# Minibinder mutations against phage tail assembly chaperone G

The starting design is a 94-residue helical minibinder against phage tail assembly chaperone G from Bacillales.

Starting design: SEEAERRAQRIKRRLVREFKRRVDRLEEEEVPLERGRRALQRLLRRLIRRAKRKGVSQFIINLLRMKITFLLNGFEIDAQARAAASGEGAAAAR

Target: MENSIKITLRIKGENKTFINDFVSARVFKNALSLNKHFSEGRDLGDVTTFEKMVEFICMAFDHKFTVEDVWDGLSAAQIQTEPVRIFNEALSLGGLAVKTPPEEGGNEPGE

Predicted starting complex, target first:
């Protein structure tokens, strides 16, 4: 358990950072199941996908905040990228060699 | 405009399907983790550039990346499992 997962949410006007330094087997199992569901299932629609990812985040942080706290505490830009980042970090901490694909703004080796 | 959004969703679905076909092929060929990951990341970059050239919004680009991330994760999980089984020999008895 070398690394933790963390998220910063704006709650009541303040930035609060939550940390989980013990990603449980239950969190890992749910991440695996969810990844299988999204990779093999038909397209669920964008809103439903985000809703399931937010539910995952709340569970991954032991329900120390609510789904509403996530929806209210992440900016419109953050909701598009933070859930996938946290999701992949949870998988990686479970011992899987998964990598988040490069995002815009990185310095990528030649194409 | 709803027409533009519908077109963008169609483009997204087509590109996701193309990525999935490549994942399926690499899985069938049992391509090792490192080689397969590199090939899929190259494809991802190409698909994103294609989507940008077709004028889809950054929002749709982000959705495309998310869907492809799930597919890429699936390949990496499967490839890692194959390598572990091969190193132990148990699954190879099948």
């Amino acid at each position: 358990m070398e690394n933790s997962i963390k998220i910063t949410l704006r709650i009541k006007g303040e930035n609060k950072t939550f940390i989980n330094d013990f990603v449980s087997a239950r969190v890992f199992k749910n991440a695996l199941s969810l990844n299988k569901h999204f990779s093999e299932g038909r397209d669920l629609g964008d809103v439903t996908t985000f809703e399931k990812m937010v539910e995952f985040i709340c569970m991954a942080f032991d329900h120390k905040f609510t789904v509403e706290d996530v929806w209210d505490g992440l900016s419109a830009a953050q909701i598009q990228t933070e859930p996938v980042r946290i999701f992949n970090e949870a998988l990686s901490l479970g011992g899987l060699a998964v990598k988040t694909p490069p995002e815009e703004g990185g310095n990528e080796p030649g194409e | 405009s709803e027409e533009a959004e519908r077109r963008a969703q169609r483009i997204k679905r087509r590109l996701v399907r193309e990525f999935k076909r490549r994942v399926d092929r690499l899985e069938e060929e049992e391509v090792p983790l490192e080689r397969g990951r590199r090939a899929l990341q190259r494809l991802l970059r190409r698909l994103i550039r294609r989507a940008k050239r077709k004028g889809v919004s950054q929002f749709i680009i982000n959705l495309l990346r998310m869907k492809i991330t799930f597919l890429l994760n699936g390949f990496e999980i499967d490839a890692q499992a194959r390598a572990a089984a091969s190193g132990e020999g148990a699954a190879a008895a099948r």

Helix 3 supplies most of the interface. Binder F59, L63 and M66 gather around target F50, while binder F70 sits among target N35, F38, S39, M53 and F87. Farther along, binder E76, I77 and Q80 meet the target loop at G95 to V98. From helix 1, binder Q9 and K12 reach target D46.

All structures and binding effects here are computed predictions, not measurements. Each mutant is built from, and compared with, the best design so far.

## 1. R37Q and F59Y

Binder R37 hydrogen-bonds to the target A97 backbone, and binder F59 rests against target F50 and Q80. Incorporating both mutations is predicted to boost affinity, and they are kept. Q37 preserves the backbone bond, while Y59 retains the packing and adds a hydrogen bond to target D46. That hydroxyl may explain the gain, though neither mutation is tested alone.

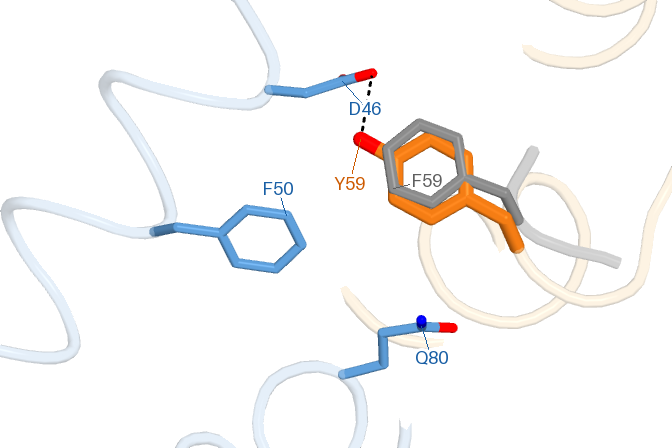
F59Y beside target D46, F50 and Q80, with the old side chain gray, the new one orange and target residues blue. Each close-up shows one of several predicted models, with close polar atoms joined by dashes; the text goes by what most predictions agree on, which may be fewer bonds.

## 2. I48V and L72F

Binder I48 has no stable target contact, and L72 grazes target K99. Introducing the pair is expected to leave binding intact, and it is not kept. Neither new side chain engages the target consistently, which probably explains the indifference.

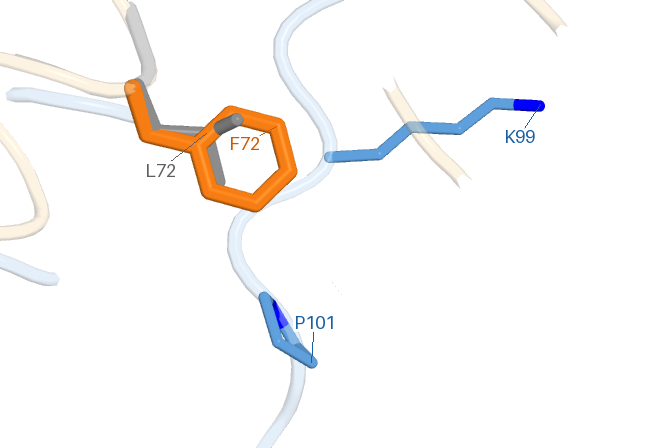
L72F near target K99 and P101.

## 3. M66F and T69I

Binder M66 lies against target T49, F50 and V84, and binder T69 against target V84 and P101. For this binder, the mutations hinder predicted binding and are dropped. Both positions retain their partners, but binder Y59 loses target F50. Despite new loop contacts elsewhere, the added bulk may crowd this patch.

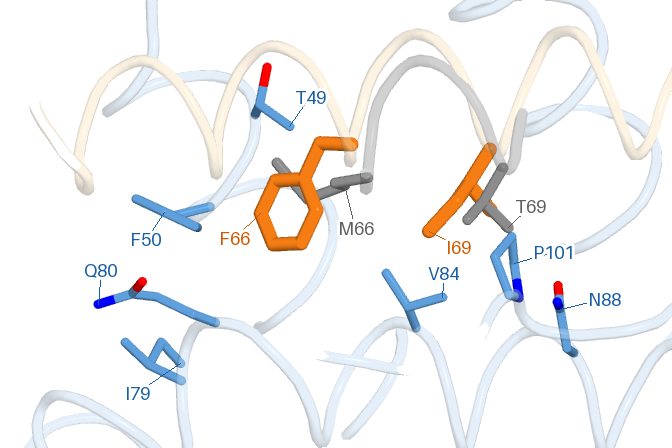
M66F and T69I with target T49, F50, V84 and P101.

## 4. Q37R and L71A

Binder Q37 bonds to the target A97 backbone, and binder L71 leans on target S39. Carrying these mutations, the binder forms a weaker modelled interaction, so neither stays. R37 and A71 only brush those partners, and binder Q80 also loses its bond to target A97. A looser hold at either site could be responsible.

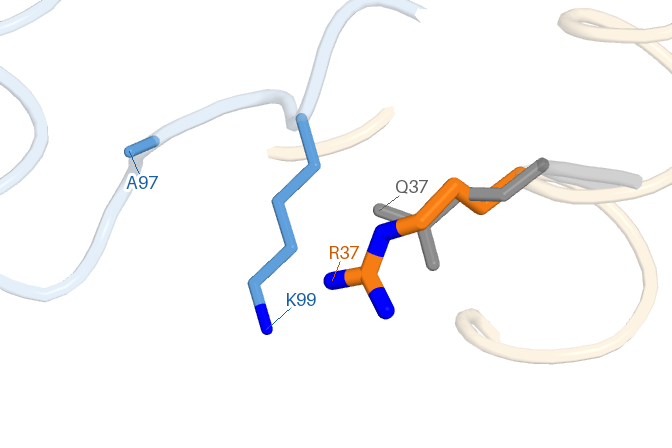
Q37R near target A97 and K99.

## 5. L63F, M66R and F70Y

Binder L63 touches target D46 and F50, binder M66 covers target T49, F50 and V84, and binder F70 nestles against target F38, M53 and F87. Binding is expected to decrease sharply, and the mutant is discarded. F63 loses target F50, R66 loses target T49, and Y70 loses target M53. Adding charge and a hydroxyl to largely hydrophobic sites is plausibly costly.

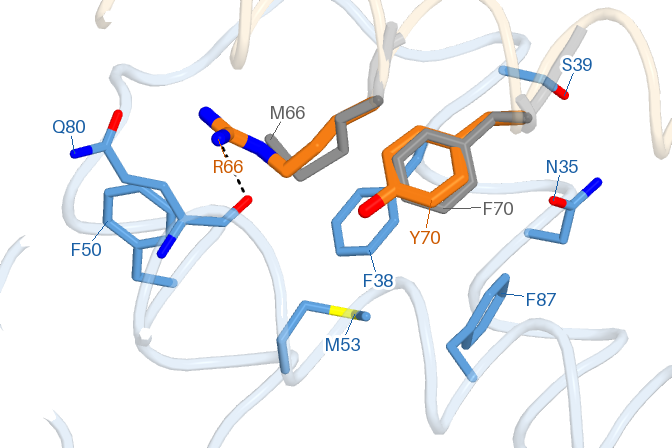
F70Y and M66R among target F38, F50, M53, Q80 and F87.

## 6. Y59F and K67E

Binder Y59 bonds to target D46 and contacts target F50 and Q80, while binder K67 has no lasting partner. With these mutations, predicted binding weakens greatly, and both are dropped. F59 retains only target Q80, E67 meets target L44 and G45, and binder K12 loses its salt bridge to target D46. Removing the hydroxyl and adding negative charge probably both suit this acidic region poorly.

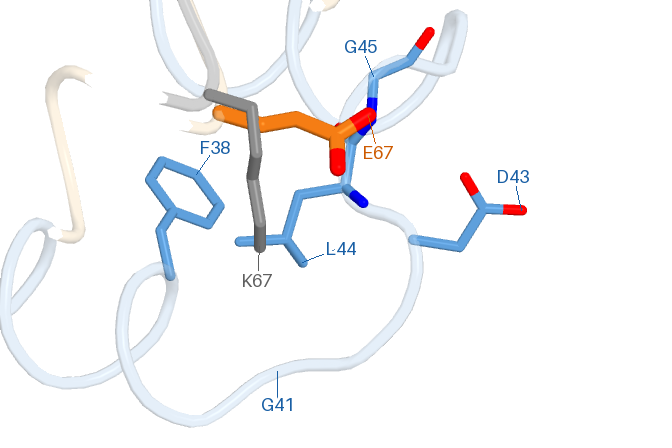
K67E near target D43, L44 and G45.

## 7. Y59N and F70S

Binder Y59 sits on target F50 and Q80, and binder F70 on target F38, M53 and F87. Incorporating the mutations is predicted to reduce affinity severely, and they are rejected. No reliable bound arrangement emerges, so new contacts cannot be described. Small polar residues presumably cannot replace the buried aromatic surface.

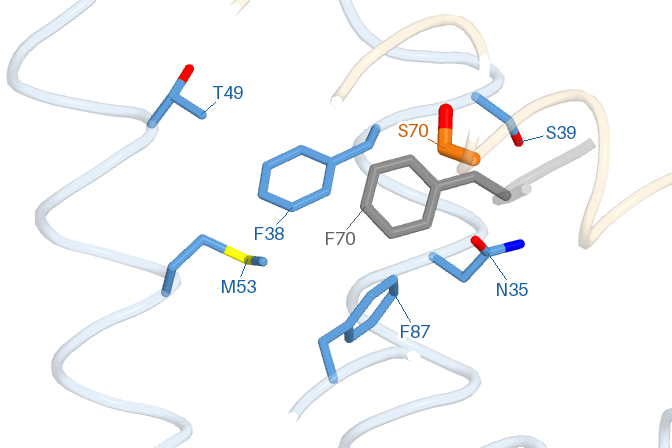
F70S with target N35, F38, M53 and F87.

## 8. K52R, L72F and E76V

Binder K52 skims target E104 and G105, binder L72 grazes target K99, and binder E76 lies on target V98. Introducing the three is predicted to raise binding, and all carry forward. R52 only brushes target E103, but F72 meets target V98, and V76 contacts target A97 and V98. Binder Q80 gains a bond to the target G95 backbone. Hydrophobic side chains likely suit this nonpolar stretch, although L72F brings no gain in mutant 2.

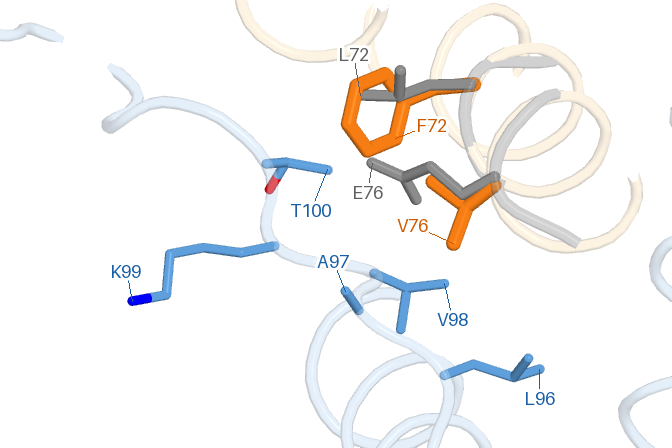
E76V and L72F along target L96 to T100.

## 9. M66L and V76Y

Binder M66 spans target T49, F50 and V84, and binder V76 covers target A97 and V98. This pair strongly hinders predicted binding and is set aside. L66 loses target F50, Y76 loses target V98, and binder Q80 releases target L96 and A97. Leucine may lack the reach, while tyrosine may be too large.

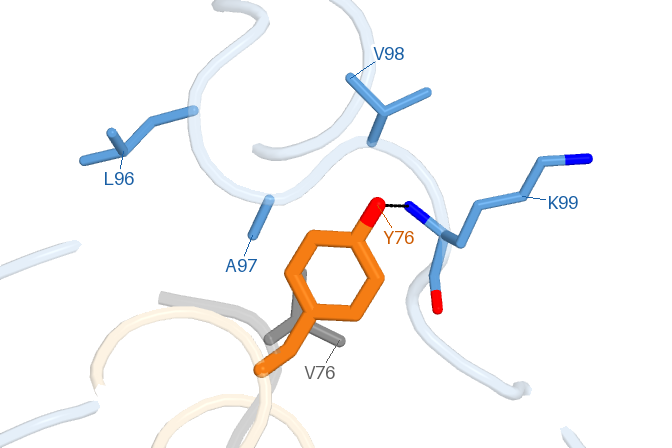
V76Y beside target L96 to K99.

## 10. R42K, V76F and Q80L

Binder R42 has no regular partner, V76 contacts target A97 and V98, and binder Q80 bonds to the backbone of target G95 and A97. Carrying these mutations, the binder forms a far weaker computed interaction, and none is kept. F76 shifts to target L96, while K42 and L80 make no stable contact. Leucine's side chain cannot hydrogen-bond, which likely loosens the loop.

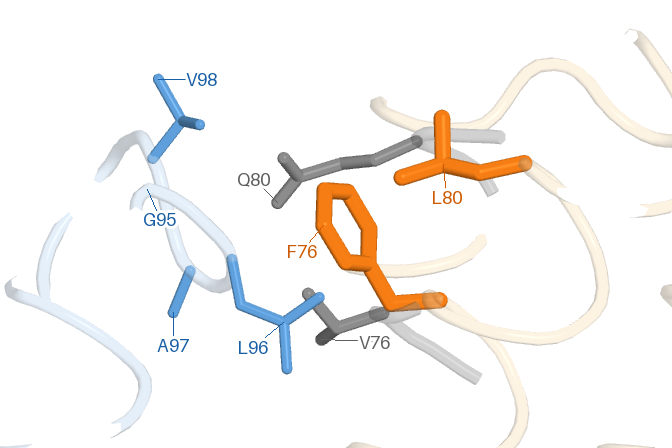
V76F and Q80L along target G95 to V98.

## 11. K20N and F70Y

Binder K20 lightly touches target S39, and binder F70 fills the site around target F38, M53 and F87. Binding is expected to decrease, so the mutant is dropped. N20 has no consistent contact, and Y70 again loses target M53. Binder K67 also loses a salt bridge to target D43. The hydrophobic site may accommodate a hydroxyl poorly.

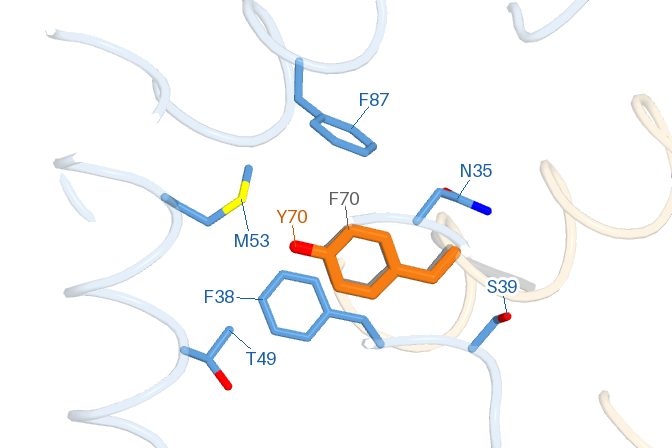
F70Y among target N35, F38, M53 and F87.

## 12. V76R and Q80R

Binder V76 and Q80 together hold target G95 to V98. With two arginines there, predicted binding weakens greatly, and neither stays. R76 retains only target V98, and R80 keeps target G95 and L96 but loses the bond to target A97, as does binder Q37. Long, charged side chains probably fit this loop poorly.

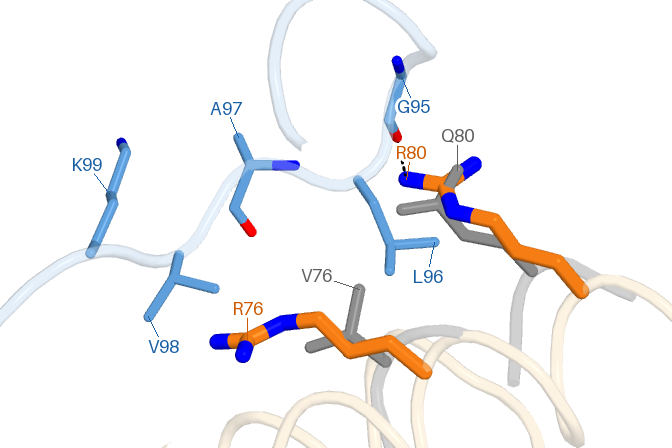
V76R and Q80R along target G95 to K99.

## 13. R49K and L71F

Binder R49 makes no lasting contact, and L71 rests on target S39. Incorporating the pair is not predicted to alter affinity, so the best design so far stands. K49 remains unengaged and F71 still meets target S39, suggesting room for a larger hydrophobic residue without evident benefit.

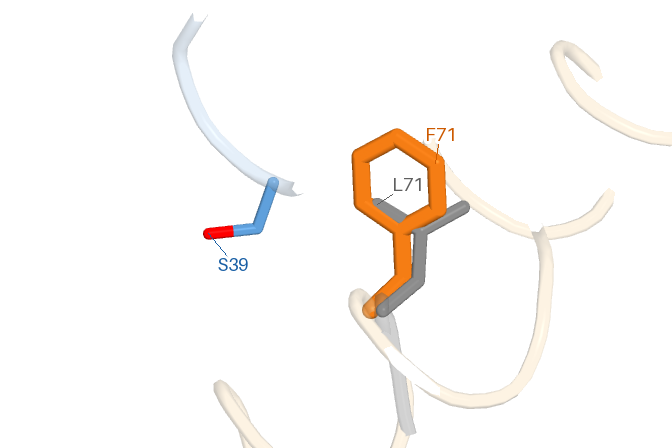
L71F beside target S39.

## 14. Q37W, N62Q and N73H

Binder Q37 hydrogen-bonds to the target A97 backbone, binder N62 to target Q80, and binder N73 to target N35 and N88. Introducing these mutations is predicted to lower binding steeply, and they are discarded. W37 disengages, and Q62 touches target Q80 without bonding. H73 keeps its bonds and adds target F87 and L91, so the losses at positions 37 and 62 seem the likelier cause.

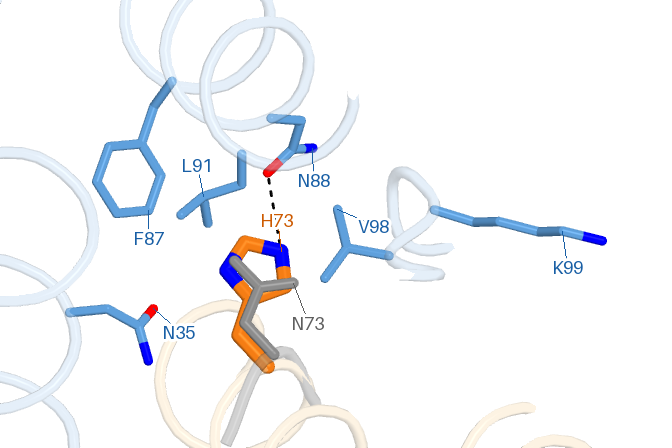
N73H with target N35, F87, N88 and L91.

## 15. R49M and Q80F

Binder R49 lacks a stable partner, while binder Q80 bonds to the backbone of target G95 and A97. The mutations hinder predicted binding and are not kept. M49 stays unengaged, and F80 retains only the packing against target L96. Hydrophobic contact apparently cannot substitute for the amide's hydrogen bonds.

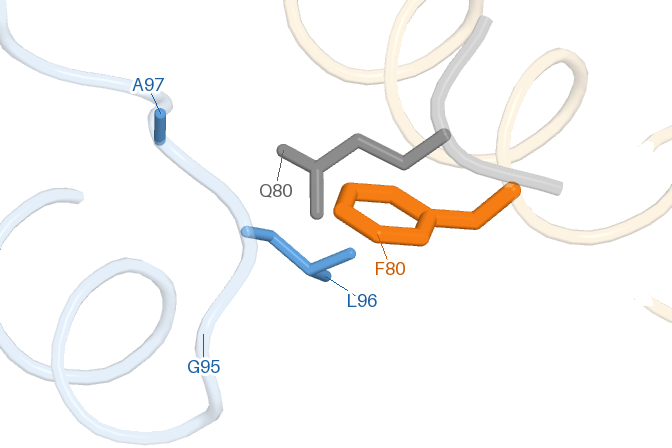
Q80F beside target G95, L96 and A97.

## 16. R45F and M66S

Binder R45 grazes target P101, and binder M66 covers target T49, F50 and V84. Carrying both mutations, the binder forms a weaker modelled interaction, and they are dropped. F45 finds no regular partner, and S66 merely skims target Q80 and V84. Serine is probably too short to fill the patch.

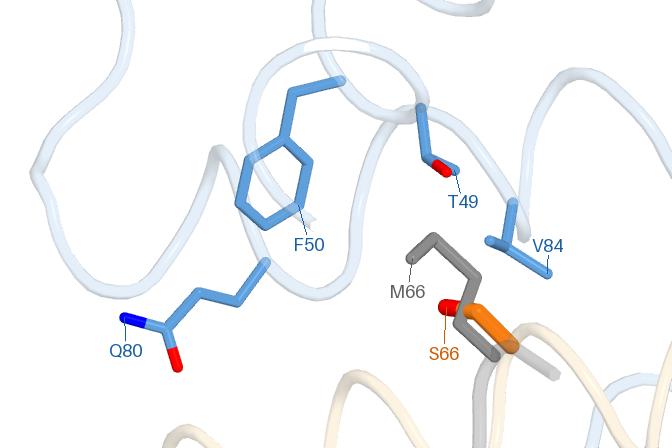
M66S with target T49, F50, Q80 and V84.

## 17. I68A and G74S

Binder I68 has no consistent target contact, and G74 just reaches target N35. Binding is expected to increase, and both mutations are kept. A68 remains unengaged and S74 only brushes target N35 and S39, so contacts do not explain the gain. Replacing glycine may steady helix 3, as may the helix-favoring alanine.

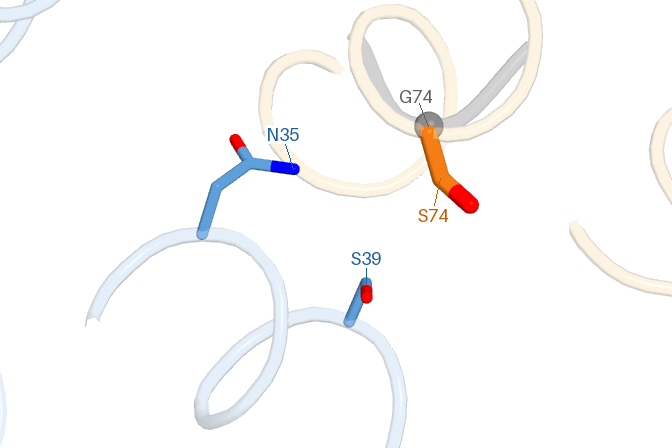
G74S near target N35 and S39.

## 18. M66Q, F72Y and V76I

Binder M66 lies on target T49, F50 and V84, binder F72 now skims target V98 and K99, and binder V76 contacts target A97 and V98. With these mutations, predicted binding weakens sharply, and all are rejected. Y72 meets target P101 and P102 and I76 keeps its partners, but Q66 retains only target V84. A polar amide likely replaces methionine poorly.

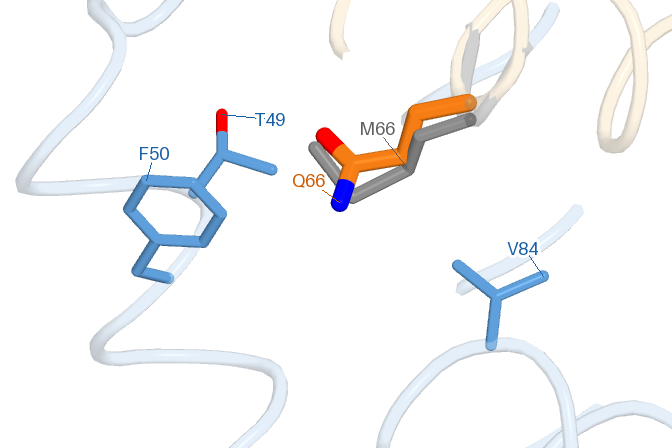
M66Q with target T49, F50 and V84.

## 19. Q41L and R45W

Binder Q41 and R45 rest against target P102, and R45 forms a salt bridge with target E108. Incorporating the pair is predicted to reduce affinity greatly, and it is discarded. L41 disengages, and W45 touches target E103 and E108 without pairing charges. The binder shifts, and its Q9 and K12 lose their bonds to target D46, suggesting that the original polar residues help position it.

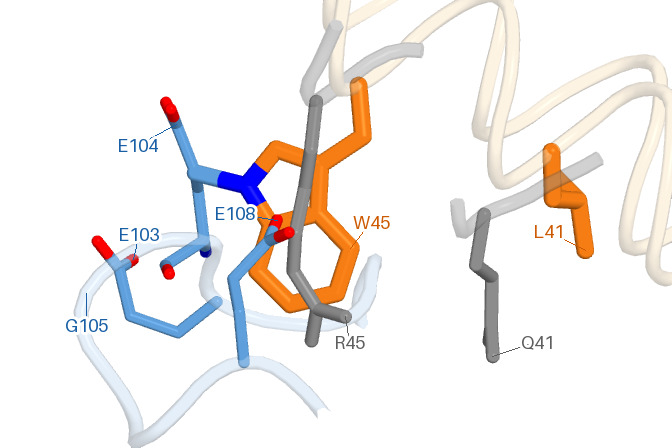
R45W and Q41L near target E103, E104, G105 and E108, with the old binder overlaid on the new pose.

## The best design and what the target wants

Mutant 17 is the best overall, with far better predicted binding than the start. It carries R37Q, K52R, F59Y, I68A, L72F, G74S and E76V.

Final design: SEEAERRAQRIKRRLVREFKRRVDRLEEEEVPLERGQRALQRLLRRLIRRARRKGVSQYIINLLRMKATFLFNSFVIDAQARAAASGEGAAAAR

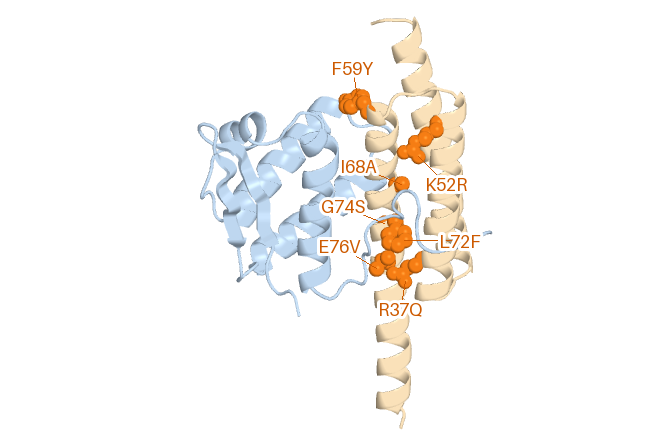
The final complex, with the target pale blue, the binder pale orange and side chains that differ from the start as orange spheres.

Because mutations come in groups, preferences at single positions are inferences. The predictions favor a closely fitted hydrophobic face on helix 3: flexible binder M66 and neighboring L63 against target F50, and binder F70 against target F38, M53 and F87. Along the target loop, they favor compact binder V76, with the amides of binder Q37 and Q80 bonding to the backbone.

Polar partners frame this face. Binder Y59, Q9 and K12 engage target D46, binder R45 pairs with target E108, and binder N62 and N73 hydrogen-bond to the target's helices. The predictions argue against replacing binder M66 or Q80, adding a hydroxyl at position 70, enlarging position 76, placing negative charge near target D43 and D46, or trading the polar contacts of helix 2 for hydrophobic bulk.